A tryptophan sits on one strand of this site, in a patch shared with other aromatic side chains, several glycines and a number of acidic residues. The target is an immunity protein 63 domain-containing protein from Bacteroidota, or possibly one domain of it, and the binder is a 94-residue minibinder. Every structure here is a computer model, and every effect on binding is judged from the modelled interface, with nothing measured.

Target sequence: MKLINLFKSLEAEIADQFETLESFPGAGEIEINYGFRTILYFDFFINEKIELTTCSCNKMMMVDGGWIDDPTADDDLITVMEKSFCLLLRERYNELEEKATDEKREREQEKIFRTGDEVAQENGFGSVADSYKQ

Starting binder sequence: MRFNVPIEVEPGADRPALVEIEDGDLEIEVYAYLSSSGRADVIVKVRIEDNGRIRPDPVRLNLAGTTEDVDVPRRLTLGSRTFDFDILLIRIRR

In silico complex, binder last:
């Protein structure tokens, strides 16, 4: 298994699991395929400061009734993948933070572009007309 | 099998609190984390290892606005075995 393919798999799983800024805090787990009936399994906590406070990466084999640690795991691979997870997680957070800032800017531009009539109509109908429509 | 697991959590700690239980061929880890804001979820995660098999099972709780110790009952299975955990989160000051 090439290391670059493992990085790409991890990046894809991070993108799937962390879709919004609110996805980040908490306990989580990520599995990526390594080989025949084998995975790299990430088990982690992210605090509200968006710090990866615990992370373990284990190479695991599927056996009847569960998963077990693969005794042939390469410690250097595990260390690299743990560091890569930390970096990729930070990159994902920064990407989402930038996206949220851009969306806020676009919303503010749209709000400024709307006419005063539209805003006044919404406020006037929102307070009176909506009460009888409910 | 039942376990009573008091676990002391310091709000805003950099790492989760951990209680380890070893019982014969069982290795059990209970992690708990409490944010400093009181608006963050408390994360309780139970990991059971039996004959090399693992069952990760994170639980997210929202304890915003509470100052009391919190009882978190958990029932988990690993293969044919059932485990009941009575986890008590104890908030430590400072």
């Amino acid at each position: 298994m090439k290391l670059i393919n493992l990085f790409k798999s991890l990046e894809a799983e991070i993108a799937d699991q962390f879709e919004t800024l609110e996805s980040f805090p908490g306990a989580g787990e990520i599995e990526i395929n390594y080989g025949f009936r084998t995975i790299l399994y990430f088990d982690f906590f992210i605090n509200e400061k968006i710090e990866l406070t615990t992370c373990s990466c284990n190479k695991m084999m599927m056996v009847d009734g569960g998963w077990i640690d693969d005794p042939t795991a390469d410690d250097d691979l595990i260390t690299v993948m743990e560091k890569s997870f930390c970096l990729l997680l930070r990159e994902r957070y920064n990407e989402l933070e930038e996206k949220a800032t851009d969306e806020k800017r676009e919303r503010e531009q749209e709000k400024i572009f709307r006419t005063g009539d539209e805003v006044a109509q919404e406020n006037g109908f929102g307070s009176v007309a909506d009460s009888y429509k409910q | 099998m039942r376990f009573n697991v008091p676990i002391e959590v310091e709000p805003g700690a950099d790492r989760p609190a951990l209680v380890e239980i070893e019982d014969g061929d069982l290795e059990i880890e209970v992690y708990a984390y409490l944010s400093s804001s009181g608006r963050a979820d408390v994360i309780v995660k139970v990991r059971i290892e039996d004959n090399g098999r693992i069952r990760p099972d994170p639980v997210r709780l929202n304890l915003a606005g509470t100052t009391e110790d919190v009882d978190v009952p958990r029932r988990l299975t690993l293969g044919s075995r059932t485990f009941d955990f009575d986890i008590l989160l104890i908030r430590i000051r400072r």

At the start, binder Ile54 makes a backbone-to-backbone hydrogen bond with that tryptophan, target Trp67, and rests against target Met60. Binder Pro56 lies on target Tyr41, binder Pro16 and Tyr33 meet target Phe45, and binder Lys45 forms a salt bridge with target Asp43. Each trial mutates the incumbent, the best binder so far, and is compared with it.

Trial 1 is Arg15Glu + Asn62Gln. Binder Arg15 lies in a loop against target Thr53 and Thr54, while binder Asn62, on the fifth strand, has no lasting contact with the target. Computed binding goes up, and both mutations are carried forward. Glu15 only grazes target Phe45 and Thr53, and Gln62 stays clear. Elsewhere, binder Tyr33 gains target Gly26, and binder Arg55 forms a salt bridge with target Glu31. The loop may settle better with a negative charge, but the credit cannot be divided between the mutations here.

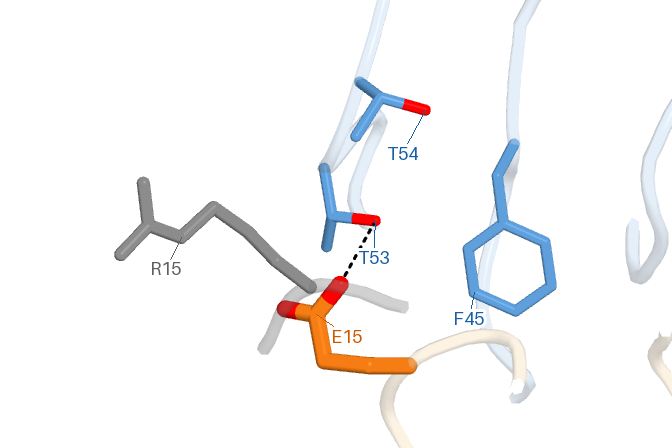
Arg15Glu, with the old side chain in gray, the new one in orange, and target Phe45, Thr53 and Thr54 in blue. Dashes in these pictures mark polar contacts in a single prediction; the discussion ignores those that don't recur across predictions.

Trial 2, Asp41Met, replaces a fourth-strand aspartate that hydrogen-bonds to the backbone of target Ala27. The variant ranks lower. The methionine lies against target Pro25 and Gly26, and the binder shifts, its Tyr33 trading target Gly26 for Pro25 and Glu48 and its Arg53 leaving target Met60. Nonpolar contact apparently does not make up for a directional bond that helps position the strand.

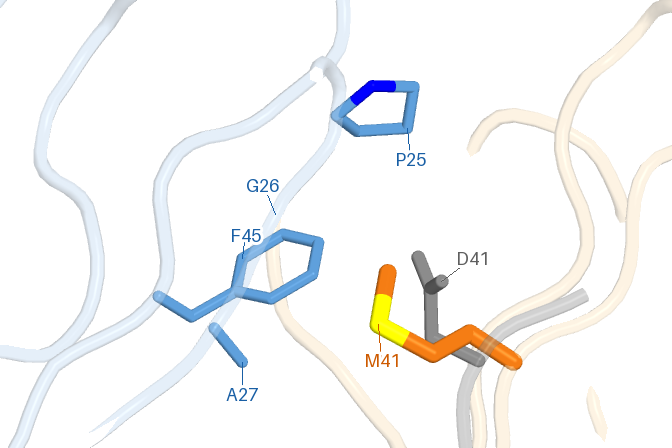
Asp41Met, with the old binder laid onto the new pose, near target Pro25, Gly26, Ala27 and Phe45.

In trial 3, Gly12Asn adds a side chain to a loop residue that just brushes target Glu48. The mutation is predicted to be very harmful, and the model can no longer place the binder with confidence. So light a contact hardly explains this. The loop may need glycine's backbone freedom or its small size.

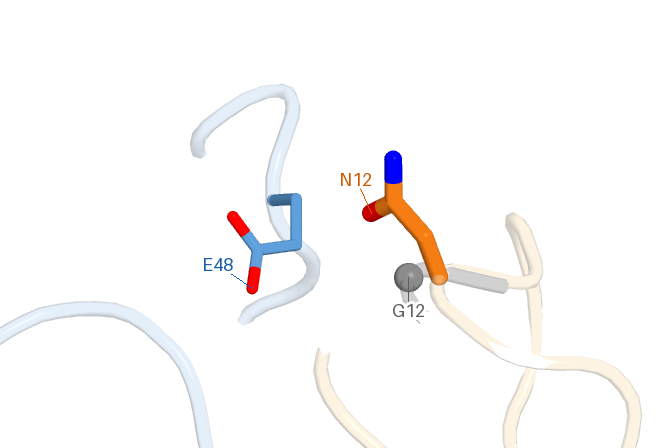
Gly12Asn beside target Glu48.

Trial 4 makes Asp14Leu in the same loop, where the incumbent's aspartate forms a salt bridge with target Lys49. This variant is expected to be a weaker binder, and its placement is uncertain. Leucine is roughly the size of aspartate but uncharged, so it probably costs the loop a useful polar interaction.

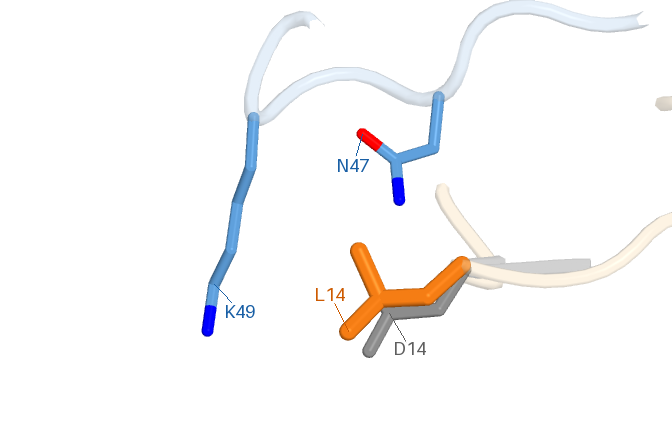
Asp14Leu with target Asn47 and Lys49.

Trial 5, Ile43Glu, changes a fourth-strand residue that rests on target Ala27. Computed binding goes down sharply, and no reliable binding arrangement emerges. A likely reason is that a carboxylate must shed water to lie against this small nonpolar surface, and it would also be near the like charge of target Asp43.

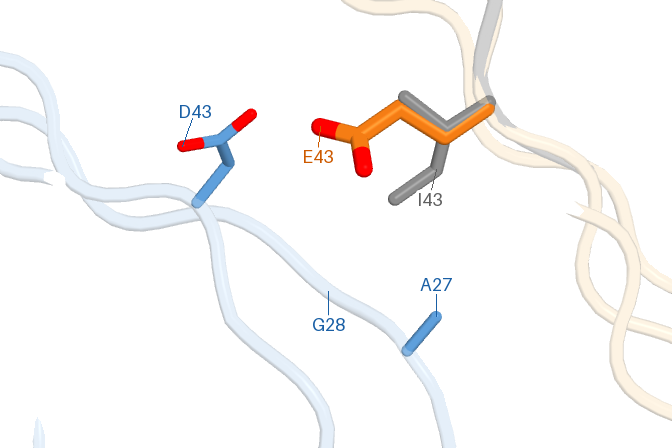
Ile43Glu, with the variant laid onto the earlier design's pose, near target Ala27, Gly28 and Asp43.

Trial 6 is Ile54Phe, on the fifth strand. Although the isoleucine touches the target in the starting design, it holds no consistent contact in the incumbent. The mutation is predicted to stabilize the complex and is kept. Phe54 lies against target Tyr41 and Met60 and makes the backbone hydrogen bond with target Trp67, while binder Arg53 gives up target Met60. The broad ring plausibly fills this hydrophobic patch better, holding the backbones in position to pair.

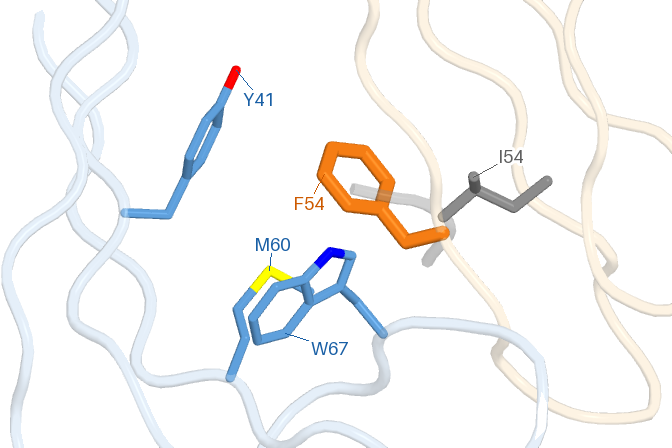
Ile54Phe among target Tyr41, Met60 and Trp67.

Trial 7, Asp41Ala, shortens the aspartate that both touches target Ala27 and bonds to its backbone. The variant ranks far lower. Alanine scarcely reaches that residue and has no side-chain group for the bond. Since a larger and a smaller nonpolar residue both fare worse, the hydrogen bond is probably what matters, with methionine's extra contact perhaps softening its loss.

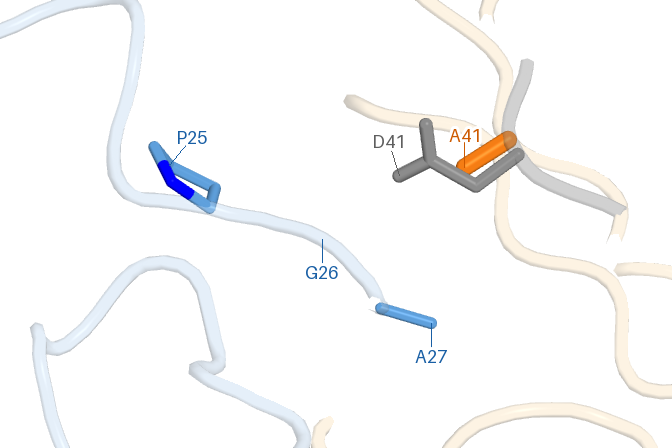
Asp41Ala facing target Pro25, Gly26 and Ala27.

Trial 8 brings Ala13Val to a loop position in faint contact with target Phe45. The result is expected to be a much weaker binder, with no dependable placement on the target. The contacts offer little explanation, though valine branches close to the backbone and may distort the loop.

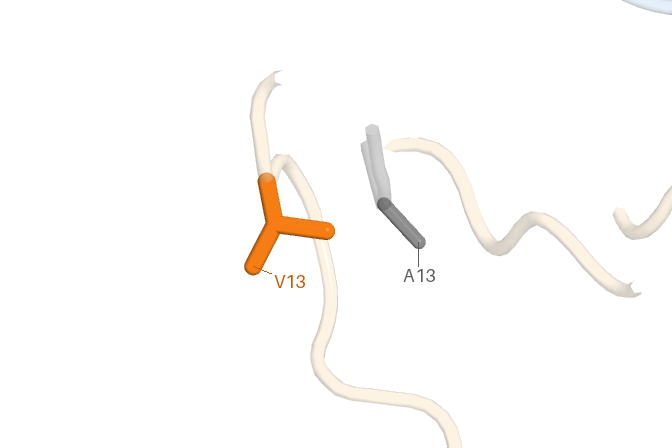
Ala13Val, with no target residue close enough to be drawn.

In trial 9, Phe54Tyr adds a hydroxyl to the ring that sits on target Tyr41 and Met60, at the position whose backbone pairs with target Trp67. Computed binding goes down. The binder moves, and Tyr54 is left skimming target Ile68 and Asp69. The patch seems to welcome an aromatic ring but to lack room, or a bonding partner, for a polar tip.

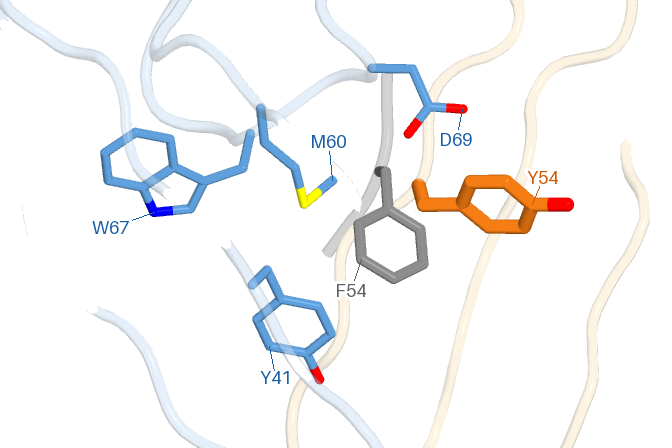
Phe54Tyr with target Tyr41, Met60, Trp67 and Asp69.

Trial 10, Pro56Leu, alters the fifth-strand proline that lies on target Tyr41. It is predicted to destabilize the complex severely. Leucine hardly meets the tyrosine, and a new hydrogen bond from binder Arg60 to the backbone of target Ala27 does not compensate. Proline rings often stack well on aromatic faces, and this one may also fix the local backbone shape.

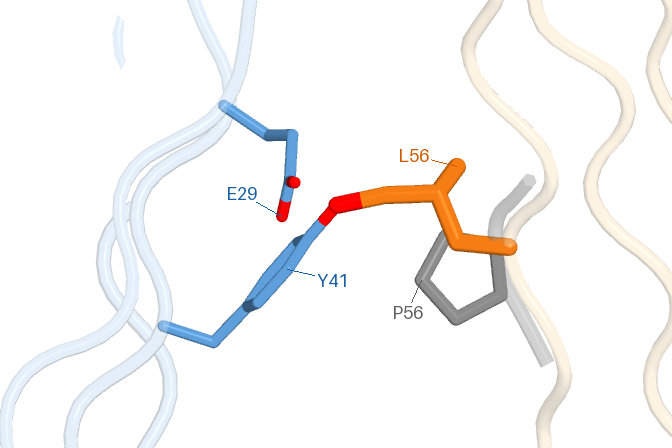
Pro56Leu near target Glu29 and Tyr41.

Trial 11 reverses a loop charge with Glu15Lys, where the glutamate only grazes target Phe45. The variant ranks much lower. Lysine touches target Phe45 and Thr53 just as lightly, so direct contacts do not explain the drop. Charge may act through the loop's conformation or over a longer range. That would fit trial 1, where removing an arginine here is part of a predicted gain.

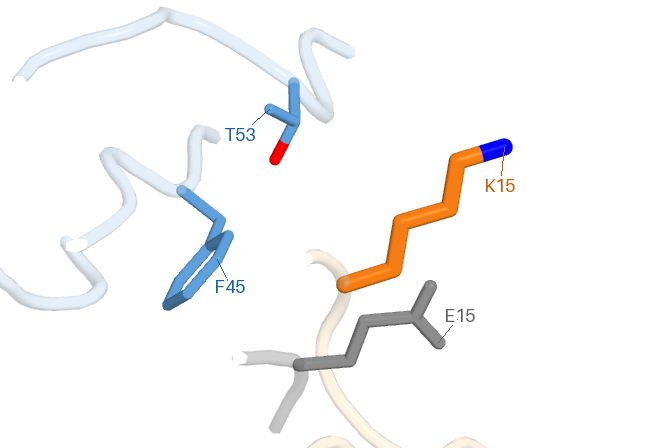
Glu15Lys beside target Phe45 and Thr53.

Trial 12, Tyr31Ala, removes a ring from the third strand that has no regular contact with the target. The mutation is predicted to be helpful and joins the incumbent. Alanine makes no contact either, and binder Asp14 loses its salt bridge to target Lys49. The contacts do not account for the gain, which may arise within the binder. The result also suggests that the bridge is dispensable, so Asp14Leu may have disturbed the loop in some other way.

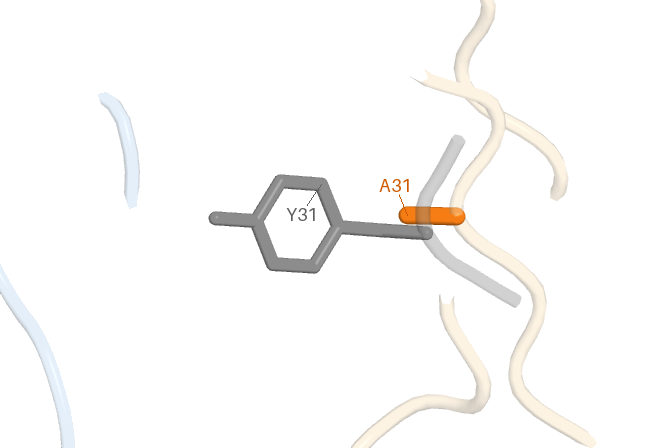
Tyr31Ala, with no target residue near enough to be shown.

Trial 13 is Asp23Arg, at a second-strand position that does not engage the target. Computed binding goes down steeply, although the arginine also stays out of contact. The interface gives no explanation, and the reversed charge may upset the binder's own structure.

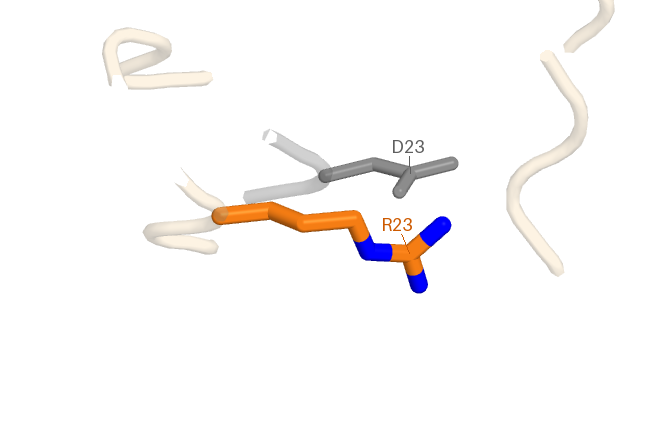
Asp23Arg, with no target residue within drawing range.

In trial 14, Ala32Ser adds a hydroxyl to a third-strand residue with no persistent target contact. It is predicted to be harmful. The serine gains no partner on the target, but other contacts rearrange. Binder Asp14 recovers target Lys49, and binder Arg60 bonds to the backbone of target Ala27. Meanwhile, binder Arg53 loses a salt bridge to target Asp64, and the side chain of binder Phe54 comes off target Trp67. The contacts lost around the tryptophan may be worth more than those gained.

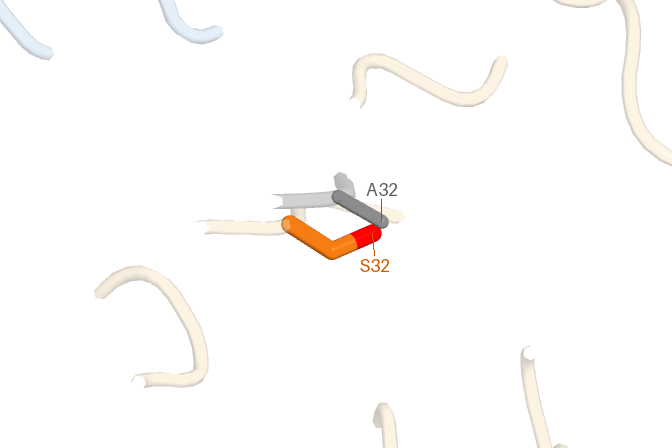
Ala32Ser, with no target residue close enough to appear.

Trial 15, Ser36Gln, lengthens a loop residue that hydrogen-bonds to target Glu48 through both backbone and side chain. The variant is expected to be a stronger binder and becomes the incumbent. Glutamine keeps the backbone bond and exchanges the side-chain bond for packing against the glutamate, while binder Arg39 gains contact with target Ser23. The longer polar side chain probably covers more surface while remaining comfortable in water.

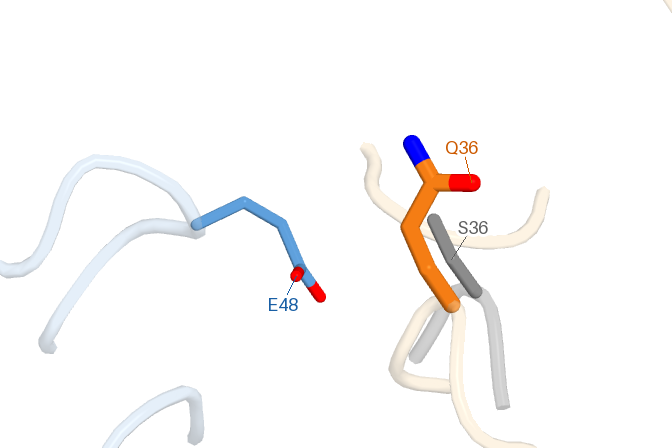
Ser36Gln against target Glu48.

Trial 16 combines Glu15Arg + Ile43Met. The loop glutamate brushes target Phe45, and the strand isoleucine covers target Ala27 and Gly28. Together the mutations are predicted to be strongly harmful. Arg15 bonds to the backbone of target Thr53, and Met43 slides over to target Gly28 and Glu29. Target Asp64 loses both its salt bridge with binder Arg53 and its backbone bond with binder Gly79. Trial 11 makes the positive charge a suspect, but the methionine may share the blame.

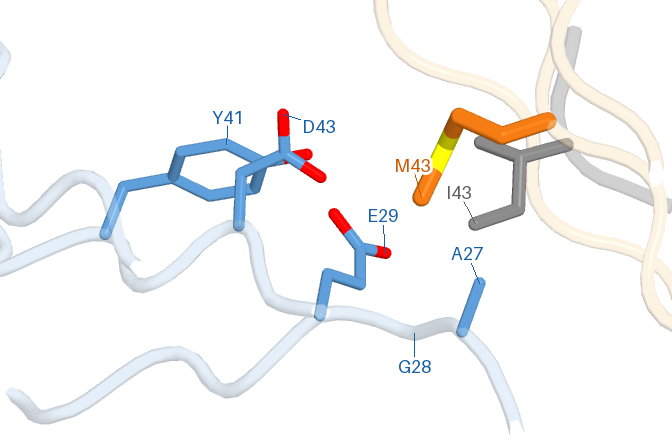
Ile43Met near target Ala27, Gly28, Glu29, Tyr41 and Asp43.

Trial 17, Pro16Glu, replaces the loop proline resting on target Phe45. The variant ranks far lower. Glutamate still touches the ring, but binder Gln36 stops packing against target Glu48, binder Arg39 leaves target Ser23, and the bridge from binder Arg53 to target Asp64 breaks. Such scattered losses suggest that the rigid, nonpolar proline helps seat the whole binder.

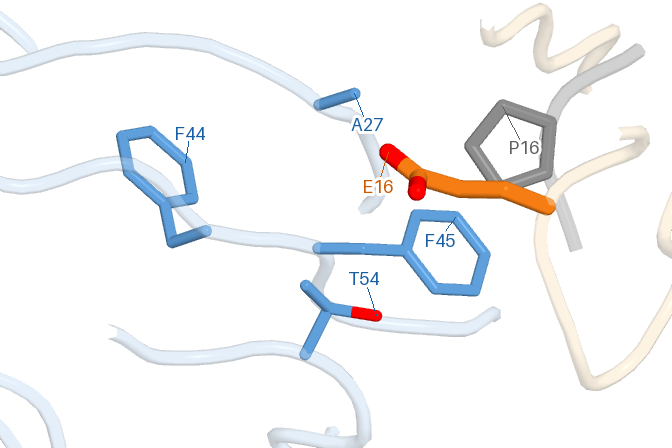
Pro16Glu with target Ala27, Phe44, Phe45 and Thr54.

The best design overall is that of trial 15, carrying Arg15Glu + Tyr31Ala + Ser36Gln + Ile54Phe + Asn62Gln. It ranks far higher than the starting design, and its interface is predicted with confidence.

Final binder sequence: MRFNVPIEVEPGADEPALVEIEDGDLEIEVAAYLSQSGRADVIVKVRIEDNGRFRPDPVRLQLAGTTEDVDVPRRLTLGSRTFDFDILLIRIRR

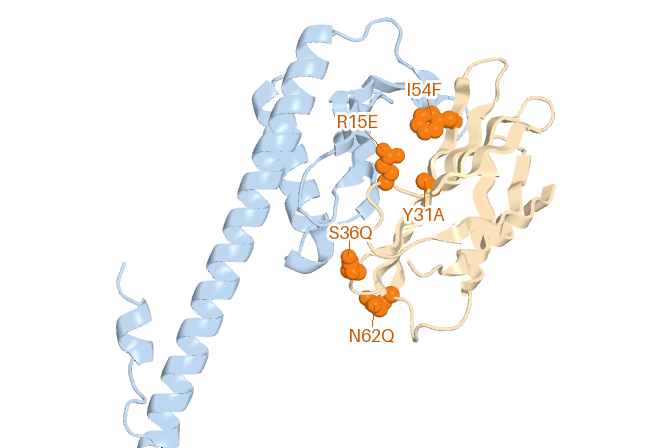
The final complex, with the target in pale blue, the binder in pale orange, and side chains that differ from the start as orange spheres.

For this target, the predictions favor nonpolar rings on the aromatic surfaces. Binder Phe54 fits against target Tyr41, Met60 and Trp67 while pairing with the tryptophan's backbone, and binder Pro56 and Pro16 lie on target Tyr41 and Phe45 respectively. Along target Ala27 and Gly28, they favor a hydrogen-bonding aspartate at binder position 41 beside a hydrophobic isoleucine at 43. At target Glu48, they prefer glutamine to serine at binder position 36. The best design also sets binder Tyr33 on target Phe45 and pairs binder Lys45 and Arg53 with target Asp43 and Asp64, though no trial mutates these residues.

The predictions argue against a hydroxyl on the binder's ring at 54, a nonpolar residue at 41, an acid at 16 or 43, and leucine at 56. In the binder's nearby loop, they favor keeping Gly12 and Ala13 small and positions 14 and 15 acidic, and avoiding a positive charge at 15. Even away from the target they have preferences, favoring alanine at binder positions 31 and 32 and aspartate over arginine at 23, so a position without contacts should not be assumed free to vary.